# Design review: a nanobody against an anti-sigma F factor antagonist

## The starting design and how it sits

The binder is a nanobody (VHH), and its target is the anti-sigma F factor antagonist of an Acholeplasmataceae bacterium. All structures and outcomes here come from computation, and none reflects a measured affinity.

Target sequence: MTLKVEMFIKRHILYTRLMGELDQNSVENLRIRISELIDKYQIRHLVLNFEKLDFMDSSGVGFIIGRYKRIRQDNGEVILCSLNDNIRRIVMLSGLAKICVIKMDEDEVNKYLGVV

Starting nanobody: QVQLVESGGGMVQPGGSLRLSCAASGFTSNVILMSWVRRAPGKGPEWVSTILPGNGRTSYADSVKGRFTISRDNAKNTLYLQMNSLKPEDTALYYCATLYYESKRVRIHWGQGTQVTVSS

A model of the two together, with the target as the first chain:
Amino acid sequence: MTLKVEMFIKRHILYTRLMGELDQNSVENLRIRISELIDKYQIRHLVLNFEKLDFMDSSGVGFIIGRYKRIRQDNGEVILCSLNDNIRRIVMLSGLAKICVIKMDEDEVNKYLGVV
Amino acid sequence: QVQLVESGGGMVQPGGSLRLSCAASGFTSNVILMSWVRRAPGKGPEWVSTILPGNGRTSYADSVKGRFTISRDNAKNTLYLQMNSLKPEDTALYYCATLYYESKRVRIHWGQGTQVTVSS
Repeated sequence: MTLKVEMFIKRHILYTRLMGELDQNSVENLRIRISELIDKYQIRHLVLNFEKLDFMDSSGVGFIIGRYKRIRQDNGEVILCSLNDNIRRIVMLSGLAKICVIKMDEDEVNKYLGVV
Repeated sequence: QVQLVESGGGMVQPGGSLRLSCAASGFTSNVILMSWVRRAPGKGPEWVSTILPGNGRTSYADSVKGRFTISRDNAKNTLYLQMNSLKPEDTALYYCATLYYESKRVRIHWGQGTQVTVSS
């Protein structure tokens, strides 16, 4: 029932590692925190790492769509990485693959974005 | 027991319209999303559209945007796909799918499909 996050910034990229559950109880606080960081540090790209996310429902999908809309205002991308089997099924059938970039892990994200 | 039954397919001329229905039964409140997926002759499955039951958000493949509308009637537990301005490229077997949690596992249930044929 608890969501924990690790966040760090490289250049104009915000990395958010998700642990636990992304649902109606957790999405609002995460949205607010990410919005603050995007504005403060002029974030262009948002990376969401799902390696340790145990649960995601329709609220989590809606959260990702909302972040996509915000990031696109500055011509950035939302990148999803380290999808487990459960999350992959949700991402593929929700249409998120049409609007987000999907990479295997953070190493592949860094290669894609040209980060050392 | 979860069941999905599609109907509403048929033959139509280019530019025509069809409305597909998917009657769902046996699902609990554990549903994550509902989708339409199609399979054209000789091709693999292609995602068409999704609706999120909680907030009603919808999404569409680029090839159908502006022409197709997904909707849901919660009272009848039925998913719809309104297809307008149909093209020969839309010819396919259309499947309804539901993604849901069973315990901690995400499961997909598929219907048997309904055929849509667009030709002169």

Residues are numbered sequentially along each chain, with no antibody numbering scheme applied.

The nanobody sits against the target's helical stretch from N86 to S94 and a neighbouring patch from F55 to K69. Binder residues S35, W47 and T50 hydrogen-bond to the backbone of target L93, and S59 to that of target S94, while binder L33 and I108 rest against L93. In CDR3, L99 and V106 lie against target R89 and I90, the backbone at K104 and V106 bonds to target N86, and Y101 reaches target F55 and M56. I32 in CDR1 touches target D57 and I90. In CDR2, L52 meets target S58 and V61, and R57 lies near target K69.

Each variant adds one mutation to the best design so far and is compared with that design.

## CDR2 opposite target K69

With R57E, the modelled interface improves. The binder's arginine holds a positive charge close to target K69, whereas glutamate forms a salt bridge with that lysine and also lies against target I65. Turning a repulsion into an attraction is the likely source of the gain. R57E is carried forward.

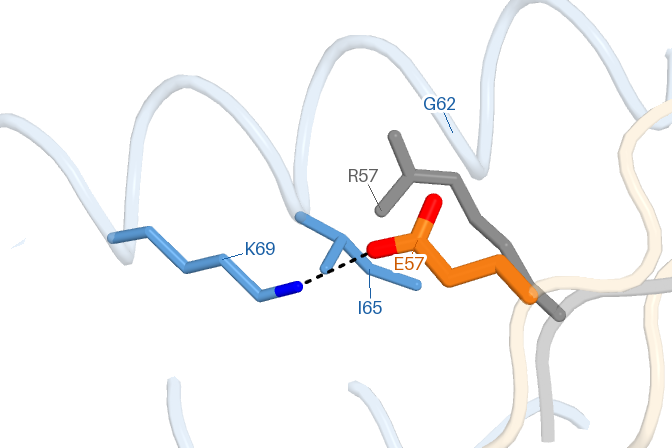
R57E is shown with the old side chain in gray, the new one in orange, and target G62, I65 and K69 in blue. Each close-up shows one of several predicted models, with close polar atoms joined by dashes; some don't hold up in repeat predictions, and the text doesn't count them.

## Along the target helix from N86 to S94

V106I, in CDR3, makes the modelled interface deteriorate sharply. Valine fits against target N86, R89 and I90 while its backbone hydrogen-bonds to N86 and R89. Isoleucine still touches N86 and I90, but it loses the R89 contact and those backbone bonds, and the bond from binder K104 to N86 goes too. The extra carbon seems to shift the loop out of register with the helix, so valine stays.

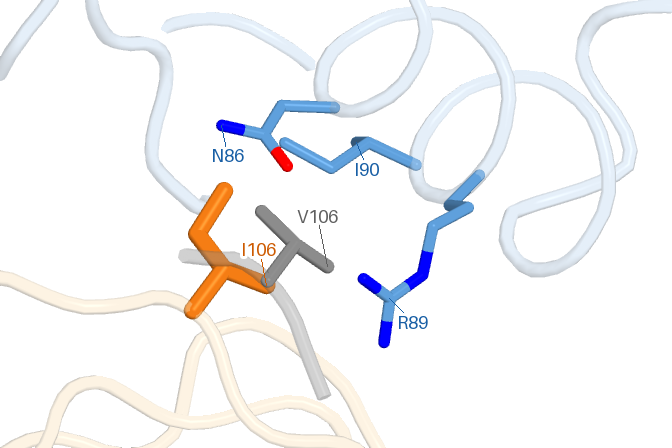
V106I is shown beside target N86, R89 and I90.

The modelled interface also deteriorates with I108M. Isoleucine at this CDR3 position rests against target L93, which methionine only grazes, and binder W47 loses its contact with target K98. Both side chains are hydrophobic, so the difference probably lies in shape, with a compact, branched residue covering the leucine better than a long, flexible one. The mutation is dropped.

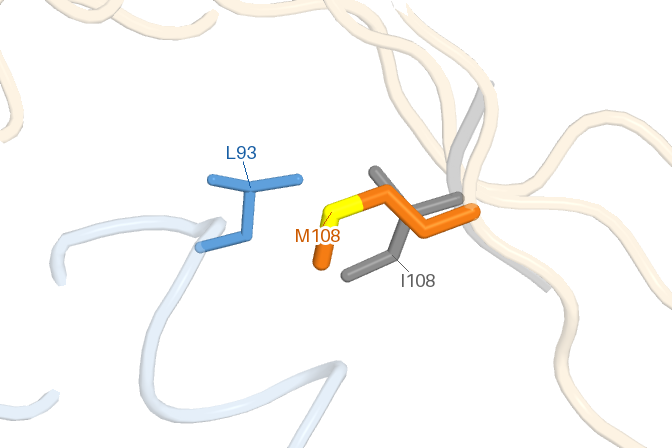
I108M is shown next to target L93.

S59A leaves the modelled interface essentially unchanged. The CDR2 serine hydrogen-bonds to the backbone of target S94, while alanine, having no hydroxyl, makes only glancing contact. That bond appears to contribute little, perhaps because water can replace it at small cost. The best design so far keeps serine.

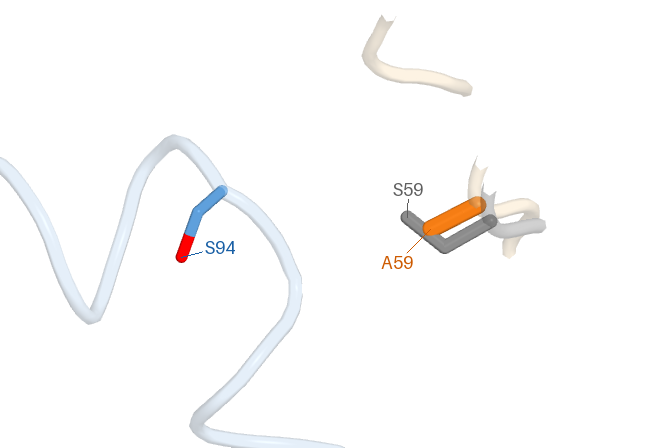
S59A is shown next to target S94.

R105K likewise makes no appreciable difference to the modelled interface. The CDR3 arginine only brushes target N86 and R89, and lysine places its positive charge near R89. The swap conserves charge at a position with little direct contact, which may be why it matters so little. Arginine is retained.

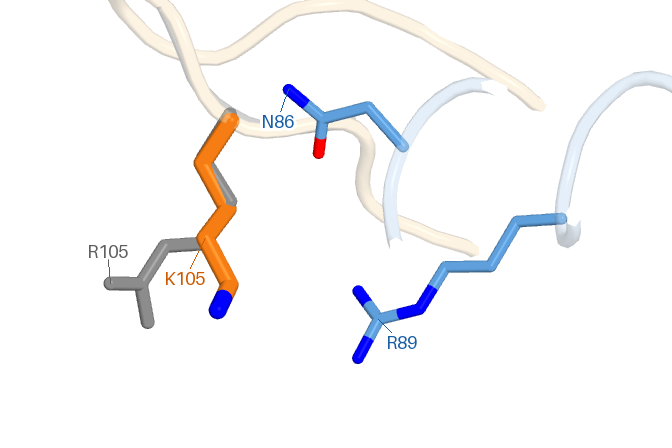
R105K is shown with target N86 and R89.

## The binder surface around target L93

S35D, in CDR1, brings a large deterioration of the modelled interface. Serine hydrogen-bonds to the backbone of target L93, but aspartate hardly engages that residue. Binder L33 also loses its contact with L93, and W47 its hydrogen bond there. A charged aspartate cannot donate a hydrogen bond to a backbone carbonyl and is costly to bury, which plausibly explains why the disruption spreads to its neighbours. S35 stays.

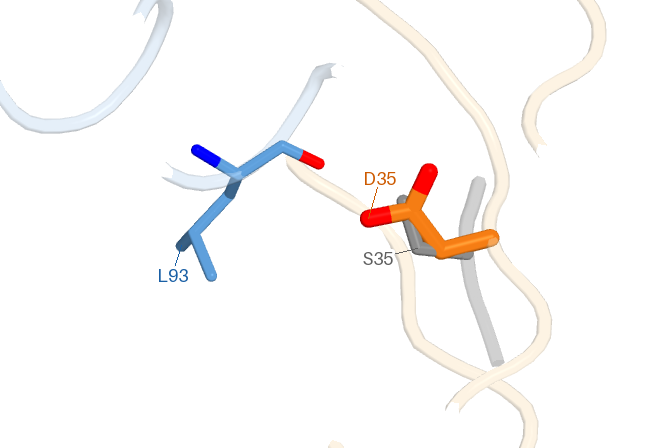
S35D is shown beside target L93.

When T50W is introduced in CDR2, the modelled interface deteriorates. Threonine bonds to the backbone of target L93 and touches S94. Tryptophan spreads across target I65, S94 and G95, but the bond to L93 disappears, along with those from binder S35 and W47 and the contact from binder L33. The large ring probably props the surfaces apart around L93, and its new contacts do not make up for that. The mutation is not kept.

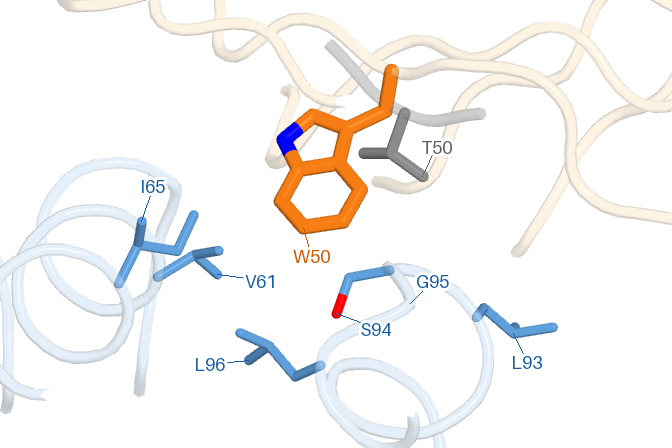
T50W is shown among target V61, I65, L93, S94, G95 and L96.

A97F causes the modelled interface to deteriorate severely. The alanine, at the base of CDR3, lies just within reach of target L93. With phenylalanine the complex cannot be placed reliably, so there are no new contacts to interpret. One possibility is that alanine's light contact reflects a tight space that cannot take a ring. Alanine remains.

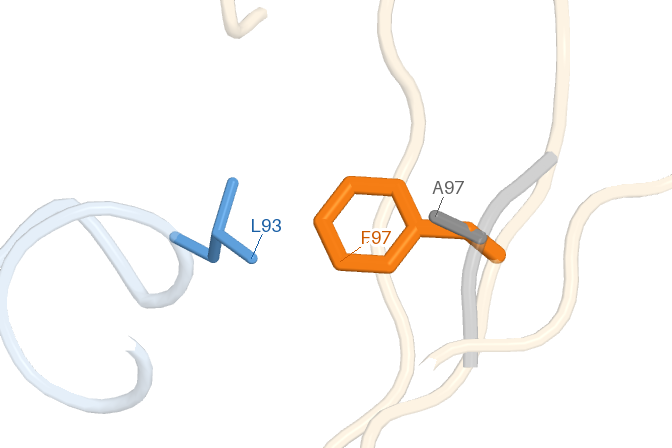
A97F is shown near target L93.

## CDR3 across target F55 and N86

The modelled interface deteriorates greatly with Y101M. Tyrosine lays its ring against target F55 and M56 and hydrogen-bonds to the M56 backbone. The methionine variant yields no trustworthy bound arrangement. Methionine has neither a ring nor a hydroxyl, so this variant alone cannot show which loss matters more. Y101 is kept.

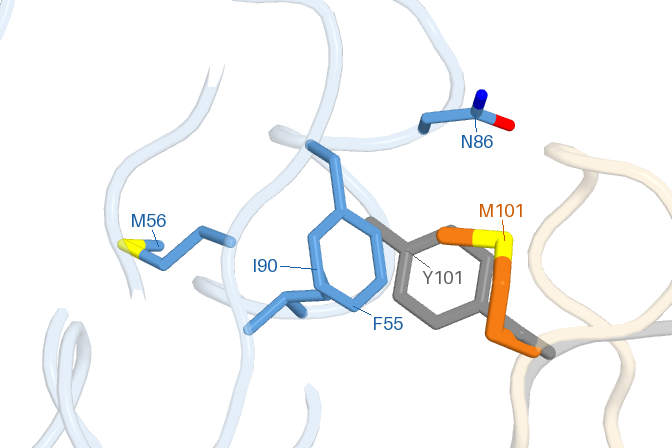
Y101M is shown with target F55, M56, N86 and I90.

With V106Q the modelled interface deteriorates, though less than it does with isoleucine. Glutamine touches target N86 and hydrogen-bonds to its backbone and to target R89. It gives up valine's backbone bonds and close fit against R89 and I90. Binder K104 also loses its bond to N86, and binder L99 its contact with target L93. Both larger replacements thus disturb the loop's backbone bonding, which suggests that valine is the size this site accommodates and that glutamine's polar contacts compensate only in part. Valine again stays.

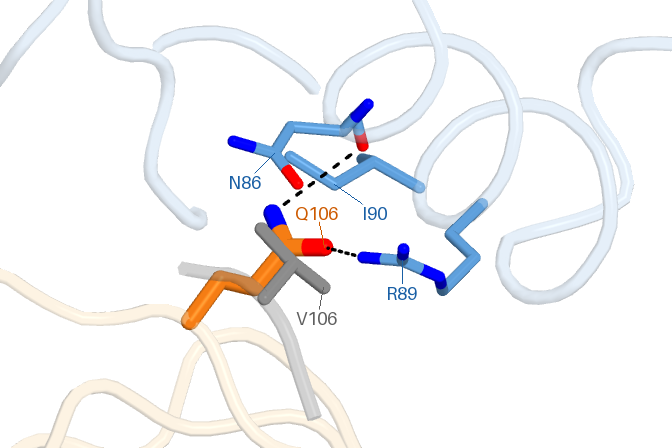
V106Q is shown against target N86, R89 and I90.

## Side chains flanking target L93 and S94

L33N, in CDR1, produces a steep deterioration in the modelled interface. Leucine lies against target L93 and S94. Asparagine forms a hydrogen bond to S94 but gives up that nonpolar contact, and binder W47 no longer bonds to the L93 backbone. As the two side chains are similar in size, the position appears to need hydrophobic character. L33 is retained.

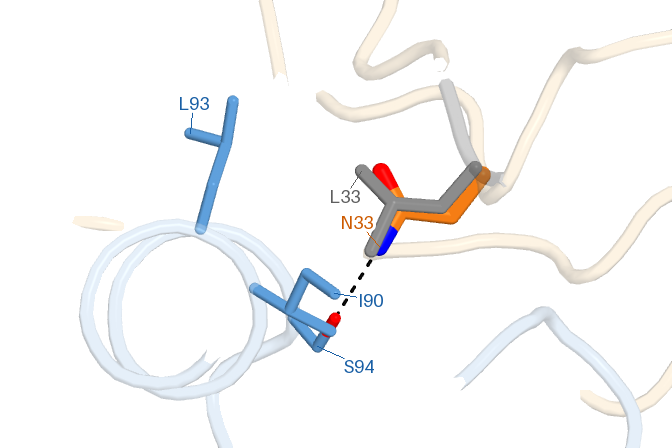
L33N is shown beside target I90, L93 and S94.

After I108F, the modelled interface deteriorates drastically. Isoleucine sits against target L93, whereas the phenylalanine variant gives too uncertain a complex for its contacts to be read. Taken with the methionine result, this suggests that hydrophobicity is not enough here and that a rigid ring may be too bulky. The mutation is discarded.

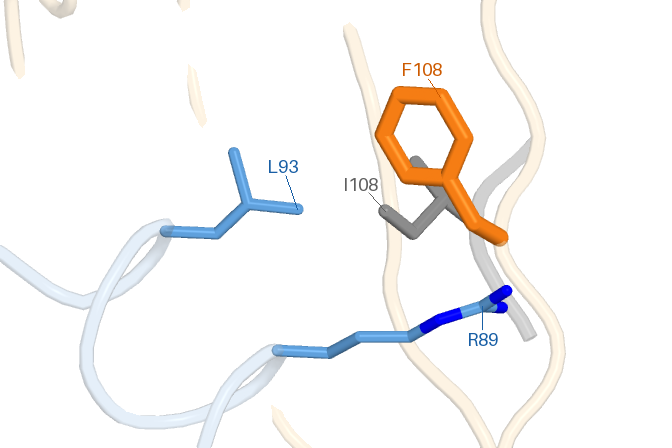
I108F is shown with target R89 and L93.

T50N makes the modelled interface deteriorate. Asparagine keeps threonine's contact with target S94 but not its hydrogen bond to the L93 backbone. Elsewhere, binder W47 gains contact with L93 and binder S59 loses its bond to S94. S59A removes that same bond without evident cost, so the missing bond to L93, a loss shared with T50W, is the likelier cause. Threonine stays.

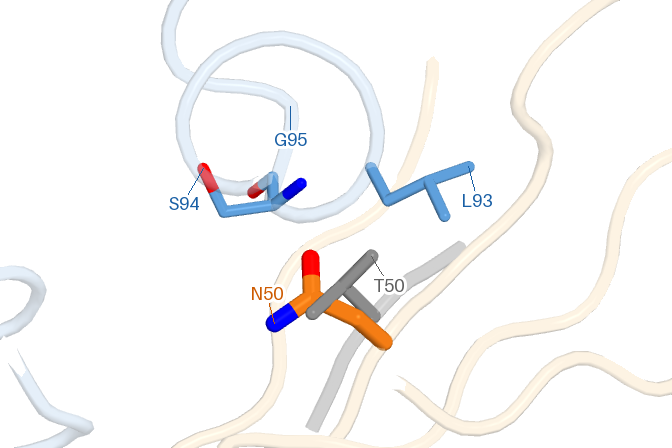
T50N is shown alongside target L93, S94 and G95.

The modelled interface holds steady with I108V. Valine rests against target L93 as isoleucine does, although binder L99 loses its own contact with that residue. Both side chains branch at the beta carbon, which supports the idea that a compact, branched hydrophobe suits position 108. With no clear gain, the best design so far keeps isoleucine and still differs from the start only by R57E.

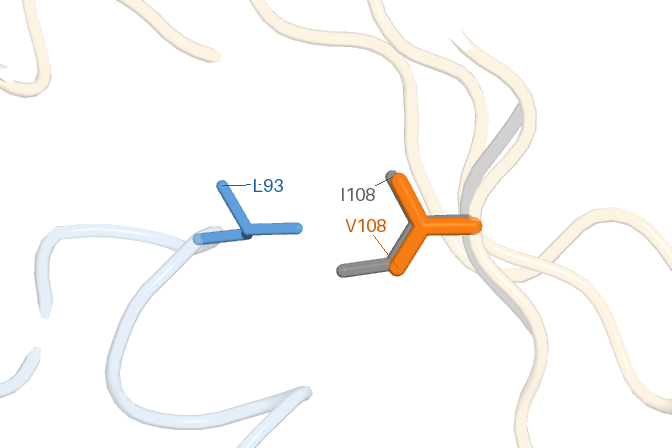
I108V is shown next to target L93.

## CDR2 beside target S58

P53A improves the modelled interface. Neither proline nor alanine makes more than passing contact with target S58, and the differences appear in the adjacent binder residues: the G54 backbone gains a hydrogen bond to S58, while L52 loses its contact with it. Proline's ring restricts the backbone, so removing it may let the loop settle where the new bond can form. P53A is carried forward with R57E.

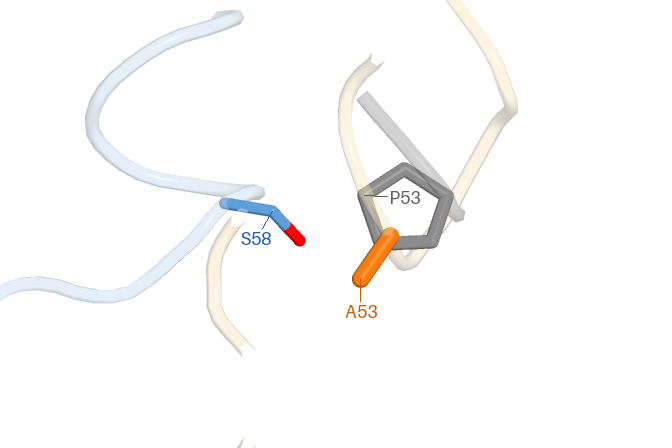
P53A is shown near target S58.

## CDR3 side chains from target F55 to L93

With L99V, the modelled interface improves. Leucine touches target R89, I90 and L93, whereas the shorter valine keeps only L93, and binder I32 gains contact with target S58. The contacts at position 99 do not explain the gain by themselves. A smaller side chain may let the neighbouring loops sit closer to the target, as the new I32 contact hints. The best design so far becomes P53A/R57E/L99V.

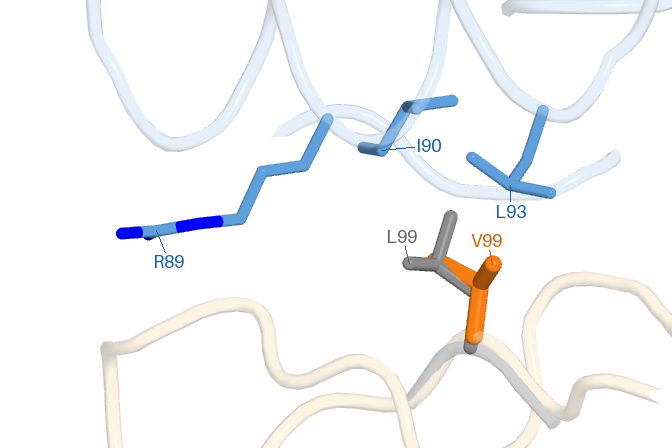
L99V is shown against target R89, I90 and L93.

Y101F leads to a large deterioration of the modelled interface. Phenylalanine preserves the ring contact with target F55 but loses the hydrogen bond to the backbone of target M56. The two residues differ only by a hydroxyl, so this variant points to that group as an important anchor. Its absence could also account for the methionine result. Tyrosine is kept.

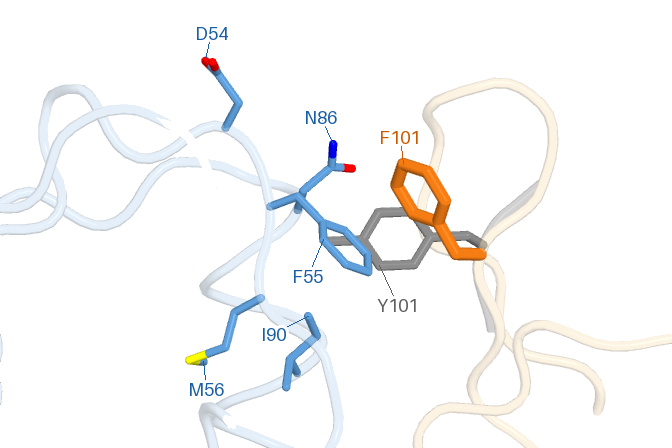
Y101F is shown among target D54, F55, M56, N86 and I90.

The modelled interface deteriorates heavily with V99Y. Valine rests against target L93, while tyrosine leaves the nanobody without a dependable placement on the target. Crowding is a reasonable inference, since at this position valine fares better than leucine and the much larger tyrosine fares worst. V99 stays.

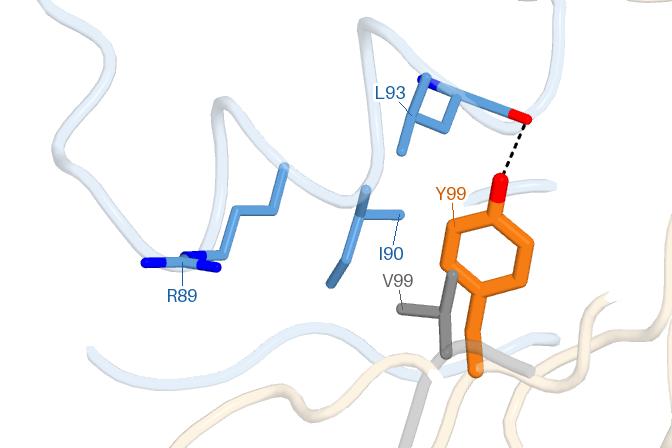
V99Y is shown with target R89, I90 and L93.

I108D makes the modelled interface deteriorate. In the best design so far, isoleucine lies against both target R89 and L93. Aspartate forms a salt bridge with R89 and still touches L93, but the backbone of binder V106 loses its hydrogen bond to R89. The new charge may draw the arginine away from that partner, and a carboxylate is a poor neighbour for a leucine. Unlike R57E, this mutation gains its salt bridge at the expense of an existing bond. Isoleucine is retained.

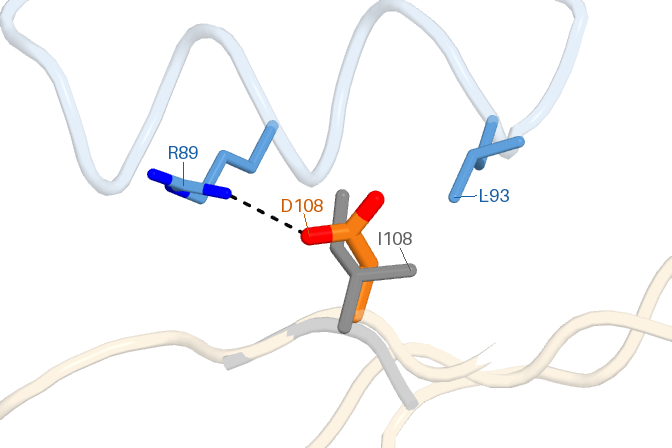
I108D is shown beside target R89 and L93.

## The whole interface

The best design overall is P53A/R57E/L99V. Its modelled interface improves greatly on that of the starting design, and the complex is predicted with confidence.

Final nanobody: QVQLVESGGGMVQPGGSLRLSCAASGFTSNVILMSWVRRAPGKGPEWVSTILAGNGETSYADSVKGRFTISRDNAKNTLYLQMNSLKPEDTALYYCATVYYESKRVRIHWGQGTQVTVSS

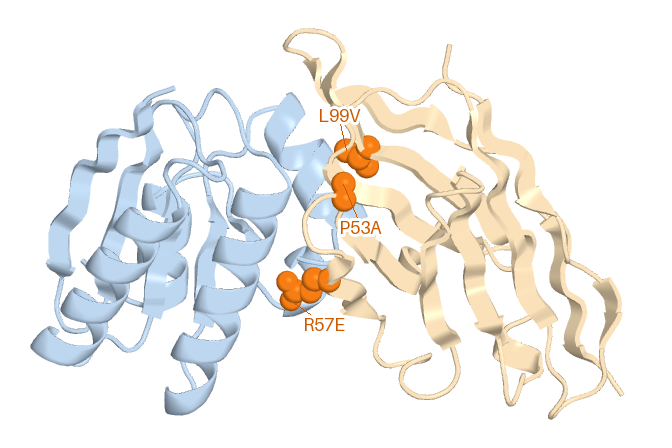
The final complex is shown with the target in pale blue, the binder in pale orange, and the side chains changed by P53A/R57E/L99V as orange spheres.

## What this target wants from a binder

The predictions favor a binder that surrounds target L93, satisfying its backbone and covering its side chain. On this nanobody, that means small hydroxyl-bearing residues at S35 and T50, which hydrogen-bond to that backbone alongside W47. It also means leucine at binder position 33 and a compact, branched hydrophobe, isoleucine or valine, at 108. Small side chains are preferred nearby, with alanine at 97 and valine at 99.

Away from L93, the predictions favor tyrosine at binder position 101, whose hydroxyl reaches the backbone of target M56, and valine at 106, which appears to keep the CDR3 backbone bonded to target N86 and R89. In CDR2 they favor glutamate at 57, opposite target K69, and alanine over proline at 53, which goes with a bond from binder G54 to target S58. Binder positions 59 and 105 tolerate the conservative changes tried.

The changes to avoid, on these predictions, are aromatic bulk at binder positions 50, 97, 99 and 108, a larger residue at 106, loss of the hydroxyl at 101, and a positive charge at 57. A polar residue at 33 and a carboxylate at 35 or 108 are also disfavored. On this surface, a new hydrogen bond or salt bridge is not expected to help if it displaces the backbone bonding around target N86, R89 and L93.